# A nanobody against a helix and loop of a bacterial YCII-related domain

A phenylalanine sits on a helix of this bacterial YCII-related domain-containing protein, with a valine one turn away and a glycine next door. Charged residues border this patch, and a loop leads away from it. This is the site faced by the nanobody whose variants are compared here.

Target sequence: MANYVLIYNDGKLPKTDAENEVIMAAWVKWFGDIGAALIDAGNPFGKSTAVATDGTVQAGAPSGLTGYTILSADSLDAATAWAKNCPHLSSGGIVEVYETLQVM

Starting nanobody: EVQLVESGGGLVQPGGSLTLSCAASGFIDGIVYLAWYRQAPGKKRELVAGIISGRIKYYADSVKGRFTISRDNAKNSVYLQMNSLRAEDTAVYYCAALRKNRDGKSFFKFYWGQGTLVTVSS

Here is the predicted structure of the unmutated complex.
């Protein structure tokens, strides 16, 4: 059992209120299916910067990530199975799945 | 915070009926999902039935045609009518709510009730 971070990239915004309602209902349903395993439903990302080792600040992170969700799962395969049903995919987006490790 | 209080659990014979109630209180503005989950001994908590945005209902395959979820917005309550009860329906039933941030920021948080025990036994 570990926590997994789902990282979002790409995806298209809804063009109408009706489309937005359908997409939001899909997200709510997916969170409901995850249920007690949902640690943090997450948020879309806003503005970003990148900071280099020399302290230089770049506007806009190069990775271009757009949001996150955190869930608990028995394995990476189980977390990936949840990600396969994520509504972000239906919006043309990419979902990356990362296991978190306890360090220190 | 959102507070959820379940009631209506108890002992019932196979084939019997029960109605579960869940009252939501506290900071309830922004609730977008109300649902019933259940957990039998040694099993993971599973979704039984849910209502999204007050209108879209979902049911687990195991309860379709036997259970009905309904919502009373005026009382901020959700109900689960359970008919034709079977031994496998024995579990602790939990009310849950998913709440969204009021200021338009997307931040969802689950809230859980304490549970109400349903025992189906002769």
């Amino acid at each position: 059992m570990a926590n997994y971070v789902l990282i979002y990239n790409d995806g298209k915004l809804p063009k109408t209120d009706a489309e937005n309602e359908v997409i939001m209902a899909a997200w709510v349903k997916w969170f409901g299916d995850i249920g007690a395993a949902l640690i943090d439903a997450g948020n879309p990302f806003g503005k970003s910067t990148a900071v280099a080792t020399d302290g230089t600040v770049q506007a806009g992170a190069p990775s271009g990530l757009t949001g996150y969700t955190i869930l608990s799962a028995d394995s990476l395969d189980a977390a990936t199975a949840w990600a396969k049903n994520c509504p972000h995919l239906s919006s043309g987006g990419i979902v990356e799945v990362y296991e978190t490790l306890q360090v220190m | 915070e959102v507070q959820l209080v379940e009631s209506g659990g108890g002992l019932v014979q196979p084939g019997g009926s029960l109605t579960l109630s869940c009252a939501a209180s506290g900071f309830i503005d922004g609730i977008v999902y109300l649902a019933w989950y259940r957990q039998a001994p040694g099993k993971k908590r599973e979704l039984v039935a849910g209502i999204i945005s007050g209108r879209i209902k979902y049911y687990a395959d195991s309860v379709k045609g036997r259970f009905t979820i309904s919502r009373d917005n005026a009382k901020n309550s959700v109900y689960l009518q359970m008919n034709s009860l079977r031994a496998e329906d024995t579990a602790v039933y939990y009310c849950a709510a998913l709440r969204k941030n009021r200021d338009g920021k997307s931040f969802f948080k689950f809230y859980w009730g304490q549970g109400t025990l349903v025992t189906v036994s002769s």

All structures and binding outcomes are computed predictions, with no affinity measurements behind them. Each trial makes one substitution in the reference, meaning the best binder so far. Numbering is sequential along each chain and follows no antibody scheme.

## 1. Phe110Tyr

Phe110Tyr, in CDR3, is computed to be strongly unfavorable. Phenylalanine rests against target Phe31, Gly32, Gly35 and Leu38, whereas the tyrosine variant cannot be placed reliably on the target. A snug, nonpolar site plausibly offers neither room nor a partner for the added hydroxyl.

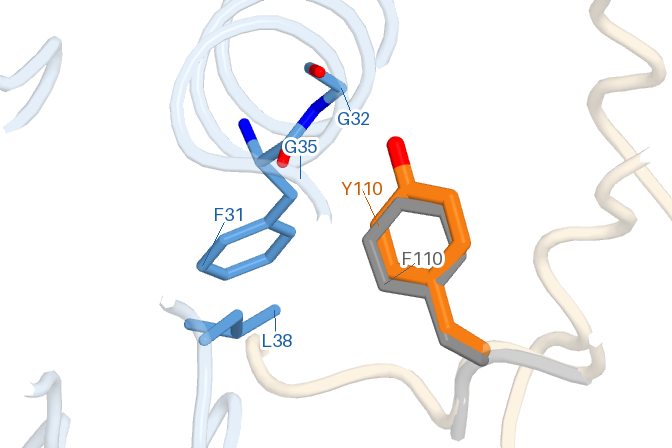
Phe110Tyr overlaid on the earlier pose, with the old side chain gray, the new one orange, and target Phe31, Gly32, Gly35 and Leu38 blue. The close-ups each come from a single predicted structure, whose polar contacts are dashed; the text goes by what most predictions agree on, which may be fewer bonds.

## 2. Tyr58Glu

In CDR2, Tyr58Glu is computed to be strongly favorable, and the variant becomes the reference. Tyrosine merely leans on target Lys29, while glutamate forms a salt bridge with it. Charge complementarity probably contributes to the gain, apparently outweighing the nearby negative charge of target Asp33.

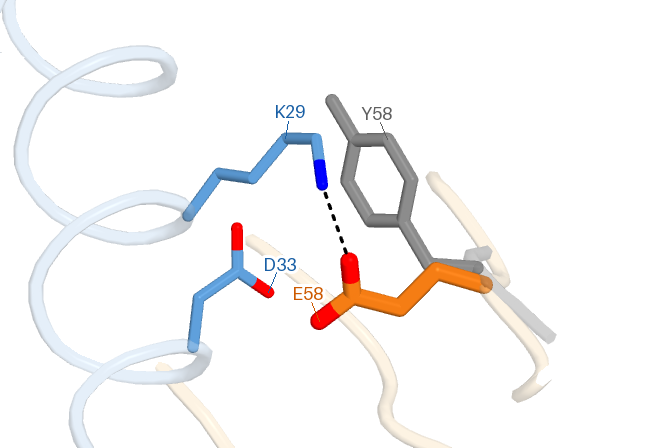
Tyr58Glu beside target Lys29 and Asp33.

## 3. Val32Tyr

The CDR1 substitution Val32Tyr is computed to be unfavorable. Valine touches target Val28, and tyrosine reaches target Met24 as well. The wider reach does not pay, perhaps because a bulky ring is hard to accommodate here, and valine stays.

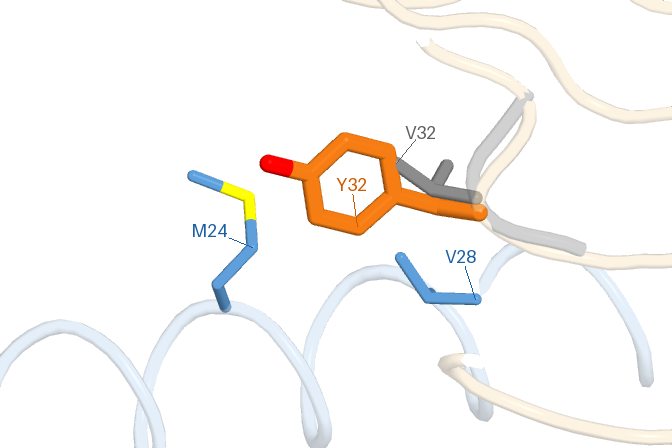
Val32Tyr with target Met24 and Val28.

## 4. Ser53Phe

Ser53Phe, in CDR2, is computed to be favorable and is carried forward. Serine has no persistent partner, but phenylalanine lies across Met24, Ala25 and Val28 of the target helix. Covering this hydrophobic patch with a nonpolar side chain is the likely benefit.

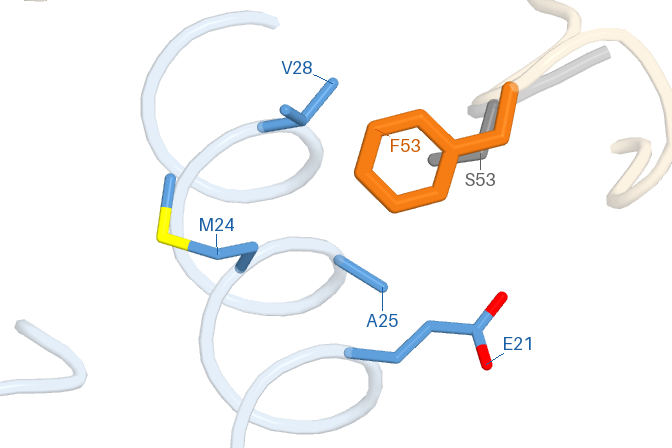
Ser53Phe with target Glu21, Met24, Ala25 and Val28.

## 5. Leu98Tyr

Leu98Tyr, in CDR3, is computed to be highly unfavorable. Leucine contacts target Phe31; tyrosine keeps that contact, hydrogen-bonds to the same residue's backbone and touches target Gly32. Meanwhile, binder Val32 parts from target Val28, and binder Ser106 loses its hydrogen bond to the backbone of target Gly42. The larger residue may gain its contacts by displacing other parts of the interface.

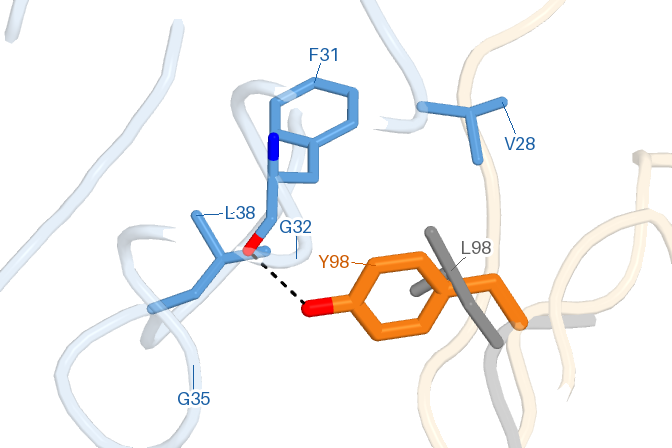
Leu98Tyr among target Val28, Phe31, Gly32, Gly35 and Leu38.

## 6. Phe110His

Phe110His is computed to be unfavorable. In the reference, this CDR3 ring meets target Phe31, Gly35 and Leu38, and histidine retains only the latter two. A smaller, more polar ring seems a poorer match for this nonpolar surface.

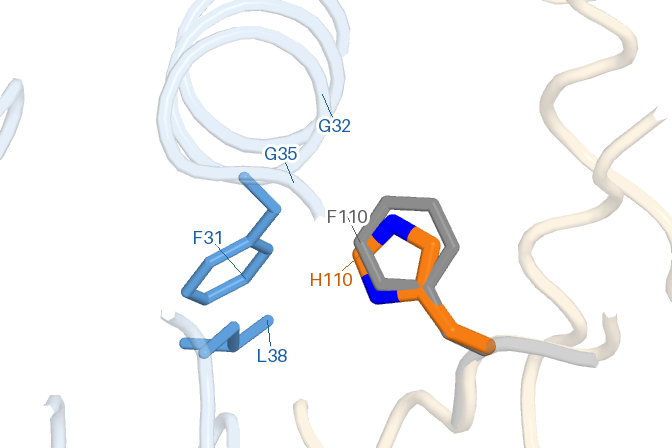
Phe110His with target Phe31, Gly32, Gly35 and Leu38.

## 7. Tyr33Leu

In CDR1, Tyr33Leu is computed to be roughly neutral, so the reference stands. Tyrosine lies against target Val28 and Gly32, which leucine only grazes. Binder Glu58 also loses both its salt bridge to target Lys29 and its proximity to target Asp33. Lost attraction and relieved repulsion may partly cancel, but the contacts do not fully explain the tolerance.

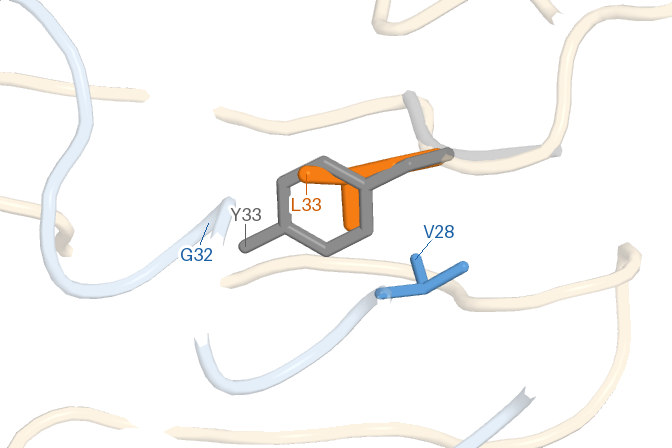
Tyr33Leu opposite target Val28 and Gly32.

## 8. Phe53Leu

The effect of Phe53Leu is computed to be about neutral. Leucine still covers target Met24 and Ala25 but misses target Val28, as binder Phe108 now does too. An aliphatic side chain appears to serve about as well as an aromatic one at this CDR2 position. Phenylalanine is retained.

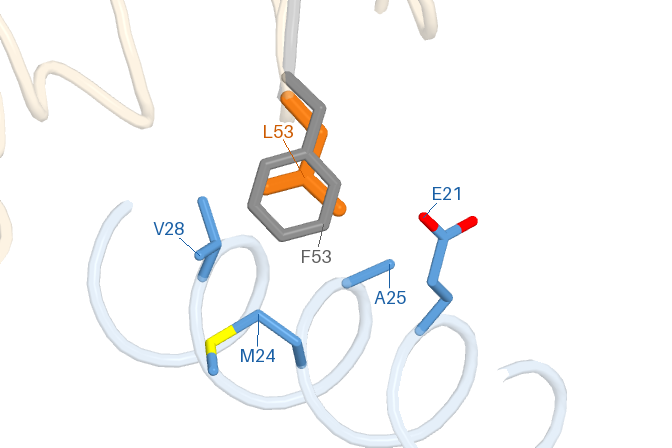
Phe53Leu beside target Glu21, Met24, Ala25 and Val28.

## 9. Arg55Glu

Arg55Glu reverses a CDR2 charge and is computed to be essentially neutral. Arginine forms a salt bridge with target Glu21, while glutamate finds no lasting contact. The original pair probably contributes little, as is common when water competes for both charges. The reference keeps arginine.

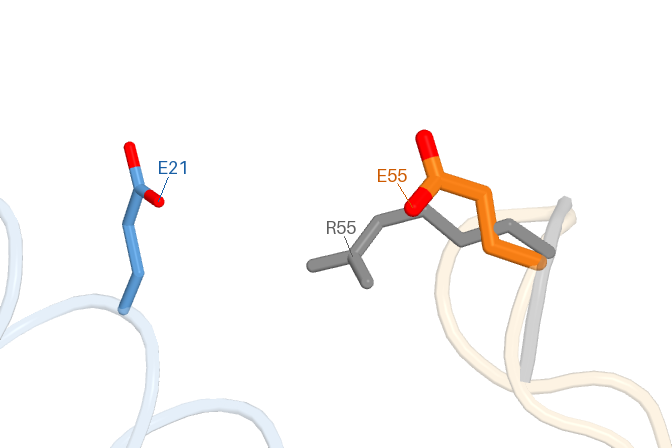
Arg55Glu with target Glu21.

## 10. Val32Ile

Val32Ile adds one carbon in CDR1 and is computed to be unfavorable. Both side chains touch target Val28, but binder Phe108 trades its own contact with that residue for one with target Ala41. Together with the tyrosine result, this suggests that extra bulk at binder position 32 disturbs the surrounding fit.

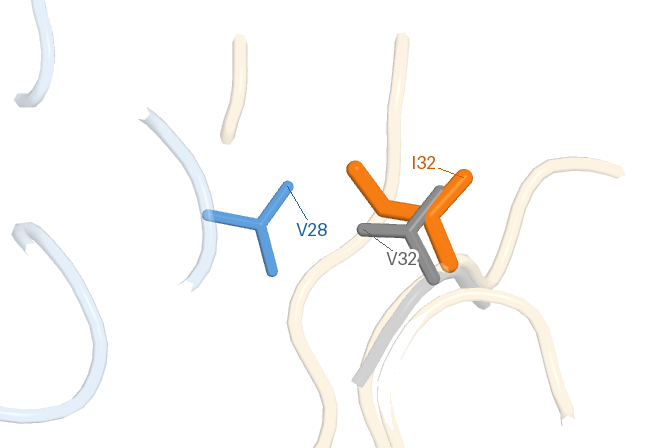
Val32Ile next to target Val28.

## 11. Ile52Gln

The CDR2 substitution Ile52Gln is computed to be unfavorable. Isoleucine spans target Ala25, Val28 and Lys29. Glutamine keeps only the valine contact, and neighboring binder Phe53 loses touch with target Met24. A flexible, polar side chain presumably fits the helix less well than a compact, branched hydrocarbon.

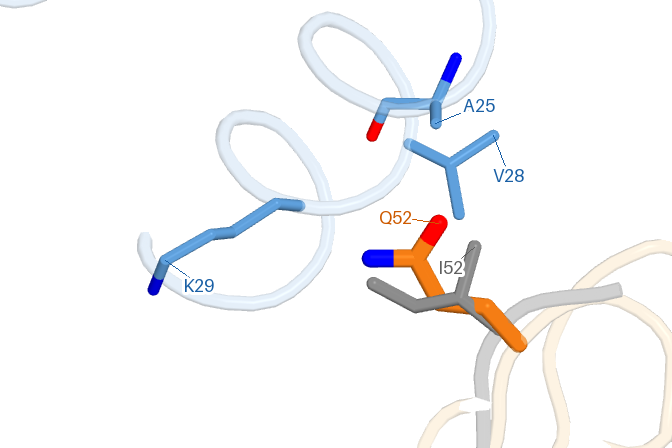
Ile52Gln with target Ala25, Val28 and Lys29.

## 12. Tyr33Phe

Tyr33Phe is computed to be near neutral and is not adopted. The CDR1 ring still rests on target Val28 and Gly32, so the hydroxyl seems dispensable. As with leucine, binder Glu58 disengages from target Lys29 and Asp33, a reason not to credit the benefit of that glutamate entirely to one fixed salt bridge.

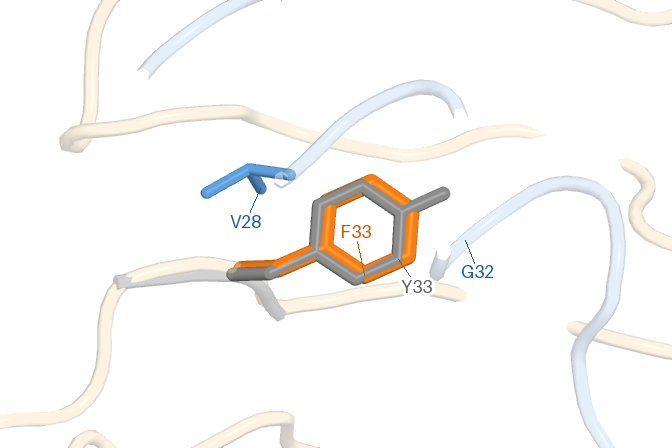
Tyr33Phe opposite target Val28 and Gly32.

## 13. Lys105Pro

In CDR3, Lys105Pro is computed to be broadly neutral, and lysine remains. Either residue hydrogen-bonds through its backbone to target Asn43, which may explain why the side chain matters little. Binder Phe108 loses contact with target Val28 at no evident cost.

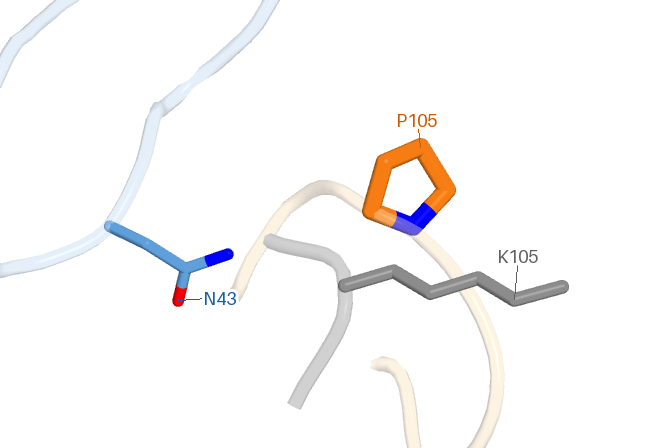
Lys105Pro beside target Asn43.

## 14. Gly104Gln

Gly104Gln is computed to be effectively neutral, leaving the reference unchanged. Glycine and glutamine alike only brush target Asn43, and binder Phe108 again slips off target Val28. This CDR3 position appears to lie at the rim, where a side chain has room but little to engage.

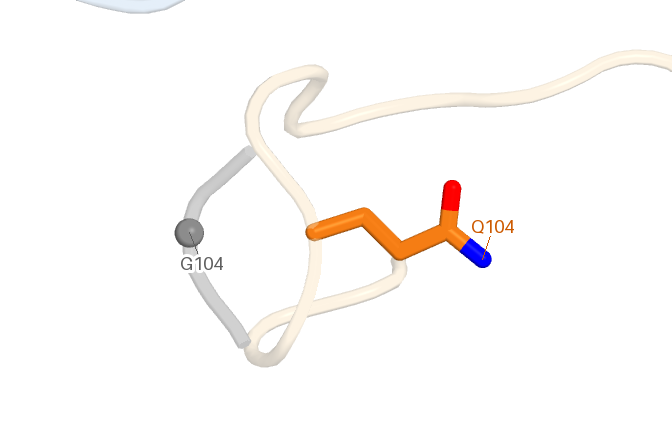
Gly104Gln with the old binder overlaid on the new pose and no target residue near enough to draw.

## 15. Ile52Trp

Ile52Trp is computed to be strongly unfavorable. Isoleucine fits against target Ala25, Val28 and Lys29, but the tryptophan variant yields no trustworthy binding geometry, so its contacts cannot be read. The indole is probably too large for the space between CDR2 and the helix.

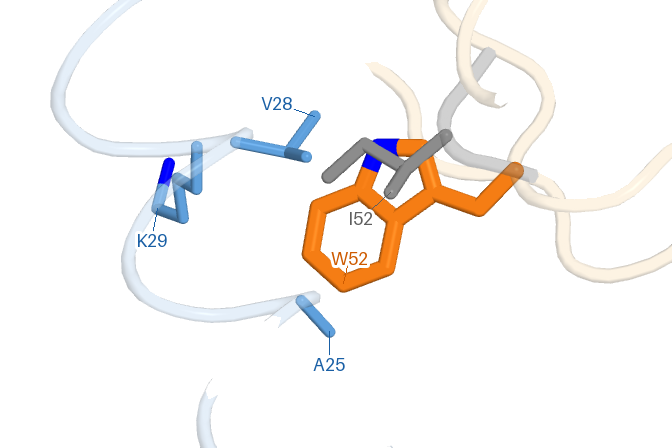
Ile52Trp with target Ala25, Val28 and Lys29.

## 16. Phe53His

Phe53His, in CDR2, is computed to be unfavorable. Histidine keeps target Met24 and Ala25 and loses Val28, while binder Ser106 gives up its hydrogen bond to the backbone of target Gly42. Leucine makes the same local contacts without penalty, so the cost may lie in histidine's polarity or in the lost hydrogen bond.

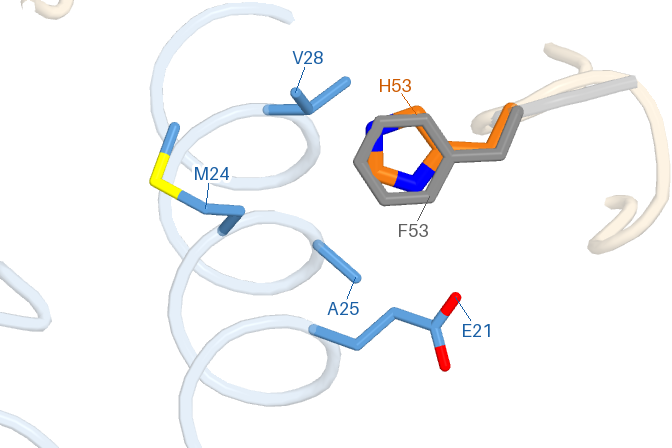
Phe53His beside target Glu21, Met24, Ala25 and Val28.

## 17. Phe107Trp

The CDR3 substitution Phe107Trp is computed to be favorable and enters the reference. Both residues use their main chain to hydrogen-bond with target Asn43 and the backbone of target Gly42. Tryptophan also settles against target Trp27, Phe31 and Pro44, and binder Phe108 gains a contact with target Ala41. The larger ring seems to fill a hydrophobic space between helix and loop while preserving the backbone anchor.

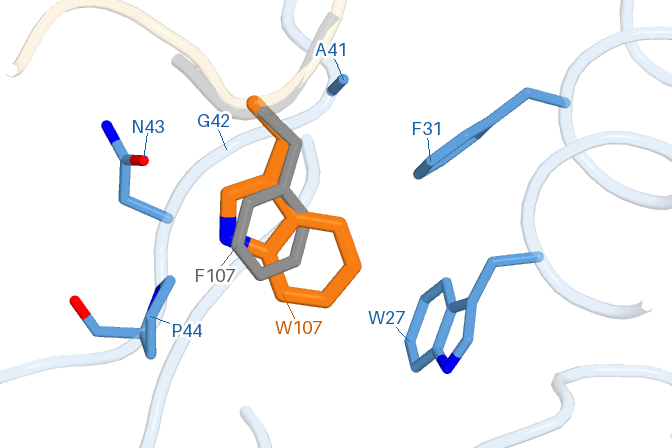
Phe107Trp among target Trp27, Phe31, Ala41, Gly42, Asn43 and Pro44.

## 18. Tyr33Asp

Tyr33Asp, in CDR1, is computed to be highly unfavorable. Tyrosine covers target Val28 and Gly32, whereas no dependable complex emerges with aspartate. Since leucine and phenylalanine are tolerated, the likely problem is a short, charged side chain facing a nonpolar surface.

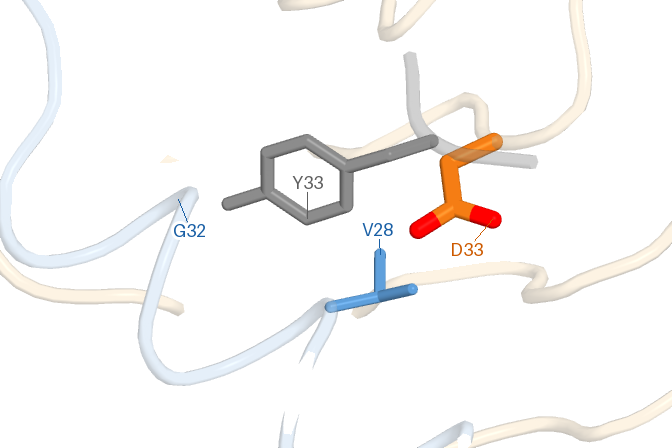
Tyr33Asp with target Val28 and Gly32.

## What the target asks of a binder

The best design carries Tyr58Glu, Ser53Phe and Phe107Trp. Its predicted binding is far more favorable than that of the starting nanobody, and its interface is modelled with confidence.

Final nanobody: EVQLVESGGGLVQPGGSLTLSCAASGFIDGIVYLAWYRQAPGKKRELVAGIIFGRIKEYADSVKGRFTISRDNAKNSVYLQMNSLRAEDTAVYYCAALRKNRDGKSWFKFYWGQGTLVTVSS

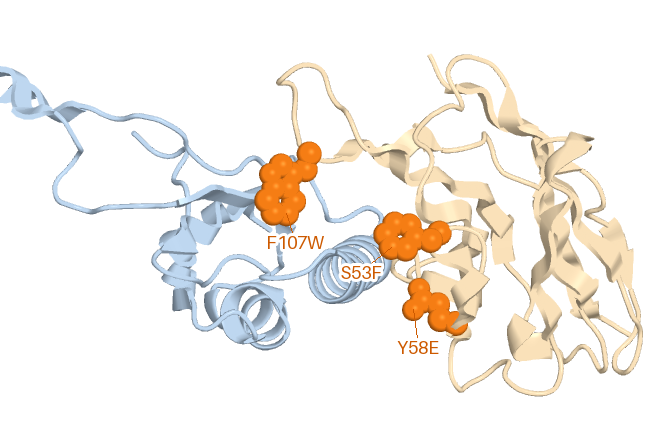
The whole final complex, with the target pale blue, the binder pale orange and the side chains that differ from the start as orange spheres.

The predictions favor hydrophobic cover of the helix around target Val28 and Phe31, sized to each position. In the binder, Val32, Ile52, Leu98 and Phe110 each outperform every replacement tried. Position 53 accepts phenylalanine or leucine, and position 33 accepts either of these or tyrosine. At position 107, the larger tryptophan is preferred to phenylalanine.

Among charges, the predictions favor glutamate at binder position 58, near target Lys29, and are indifferent to a reversal at position 55. The substitutions at positions 104 and 105 also matter little. Binder Ser106 and Phe108, and framework residues Tyr37, Lys44, Arg45 and Trp112, complete the modelled interface, but their preferences are untested.

The changes to avoid in the binder, by these predictions, are extra bulk at positions 32, 52 and 98, more polar replacements at 52, 53 and 110, and aspartate at 33. Added contacts appear to help most when they leave the rest of the interface in place.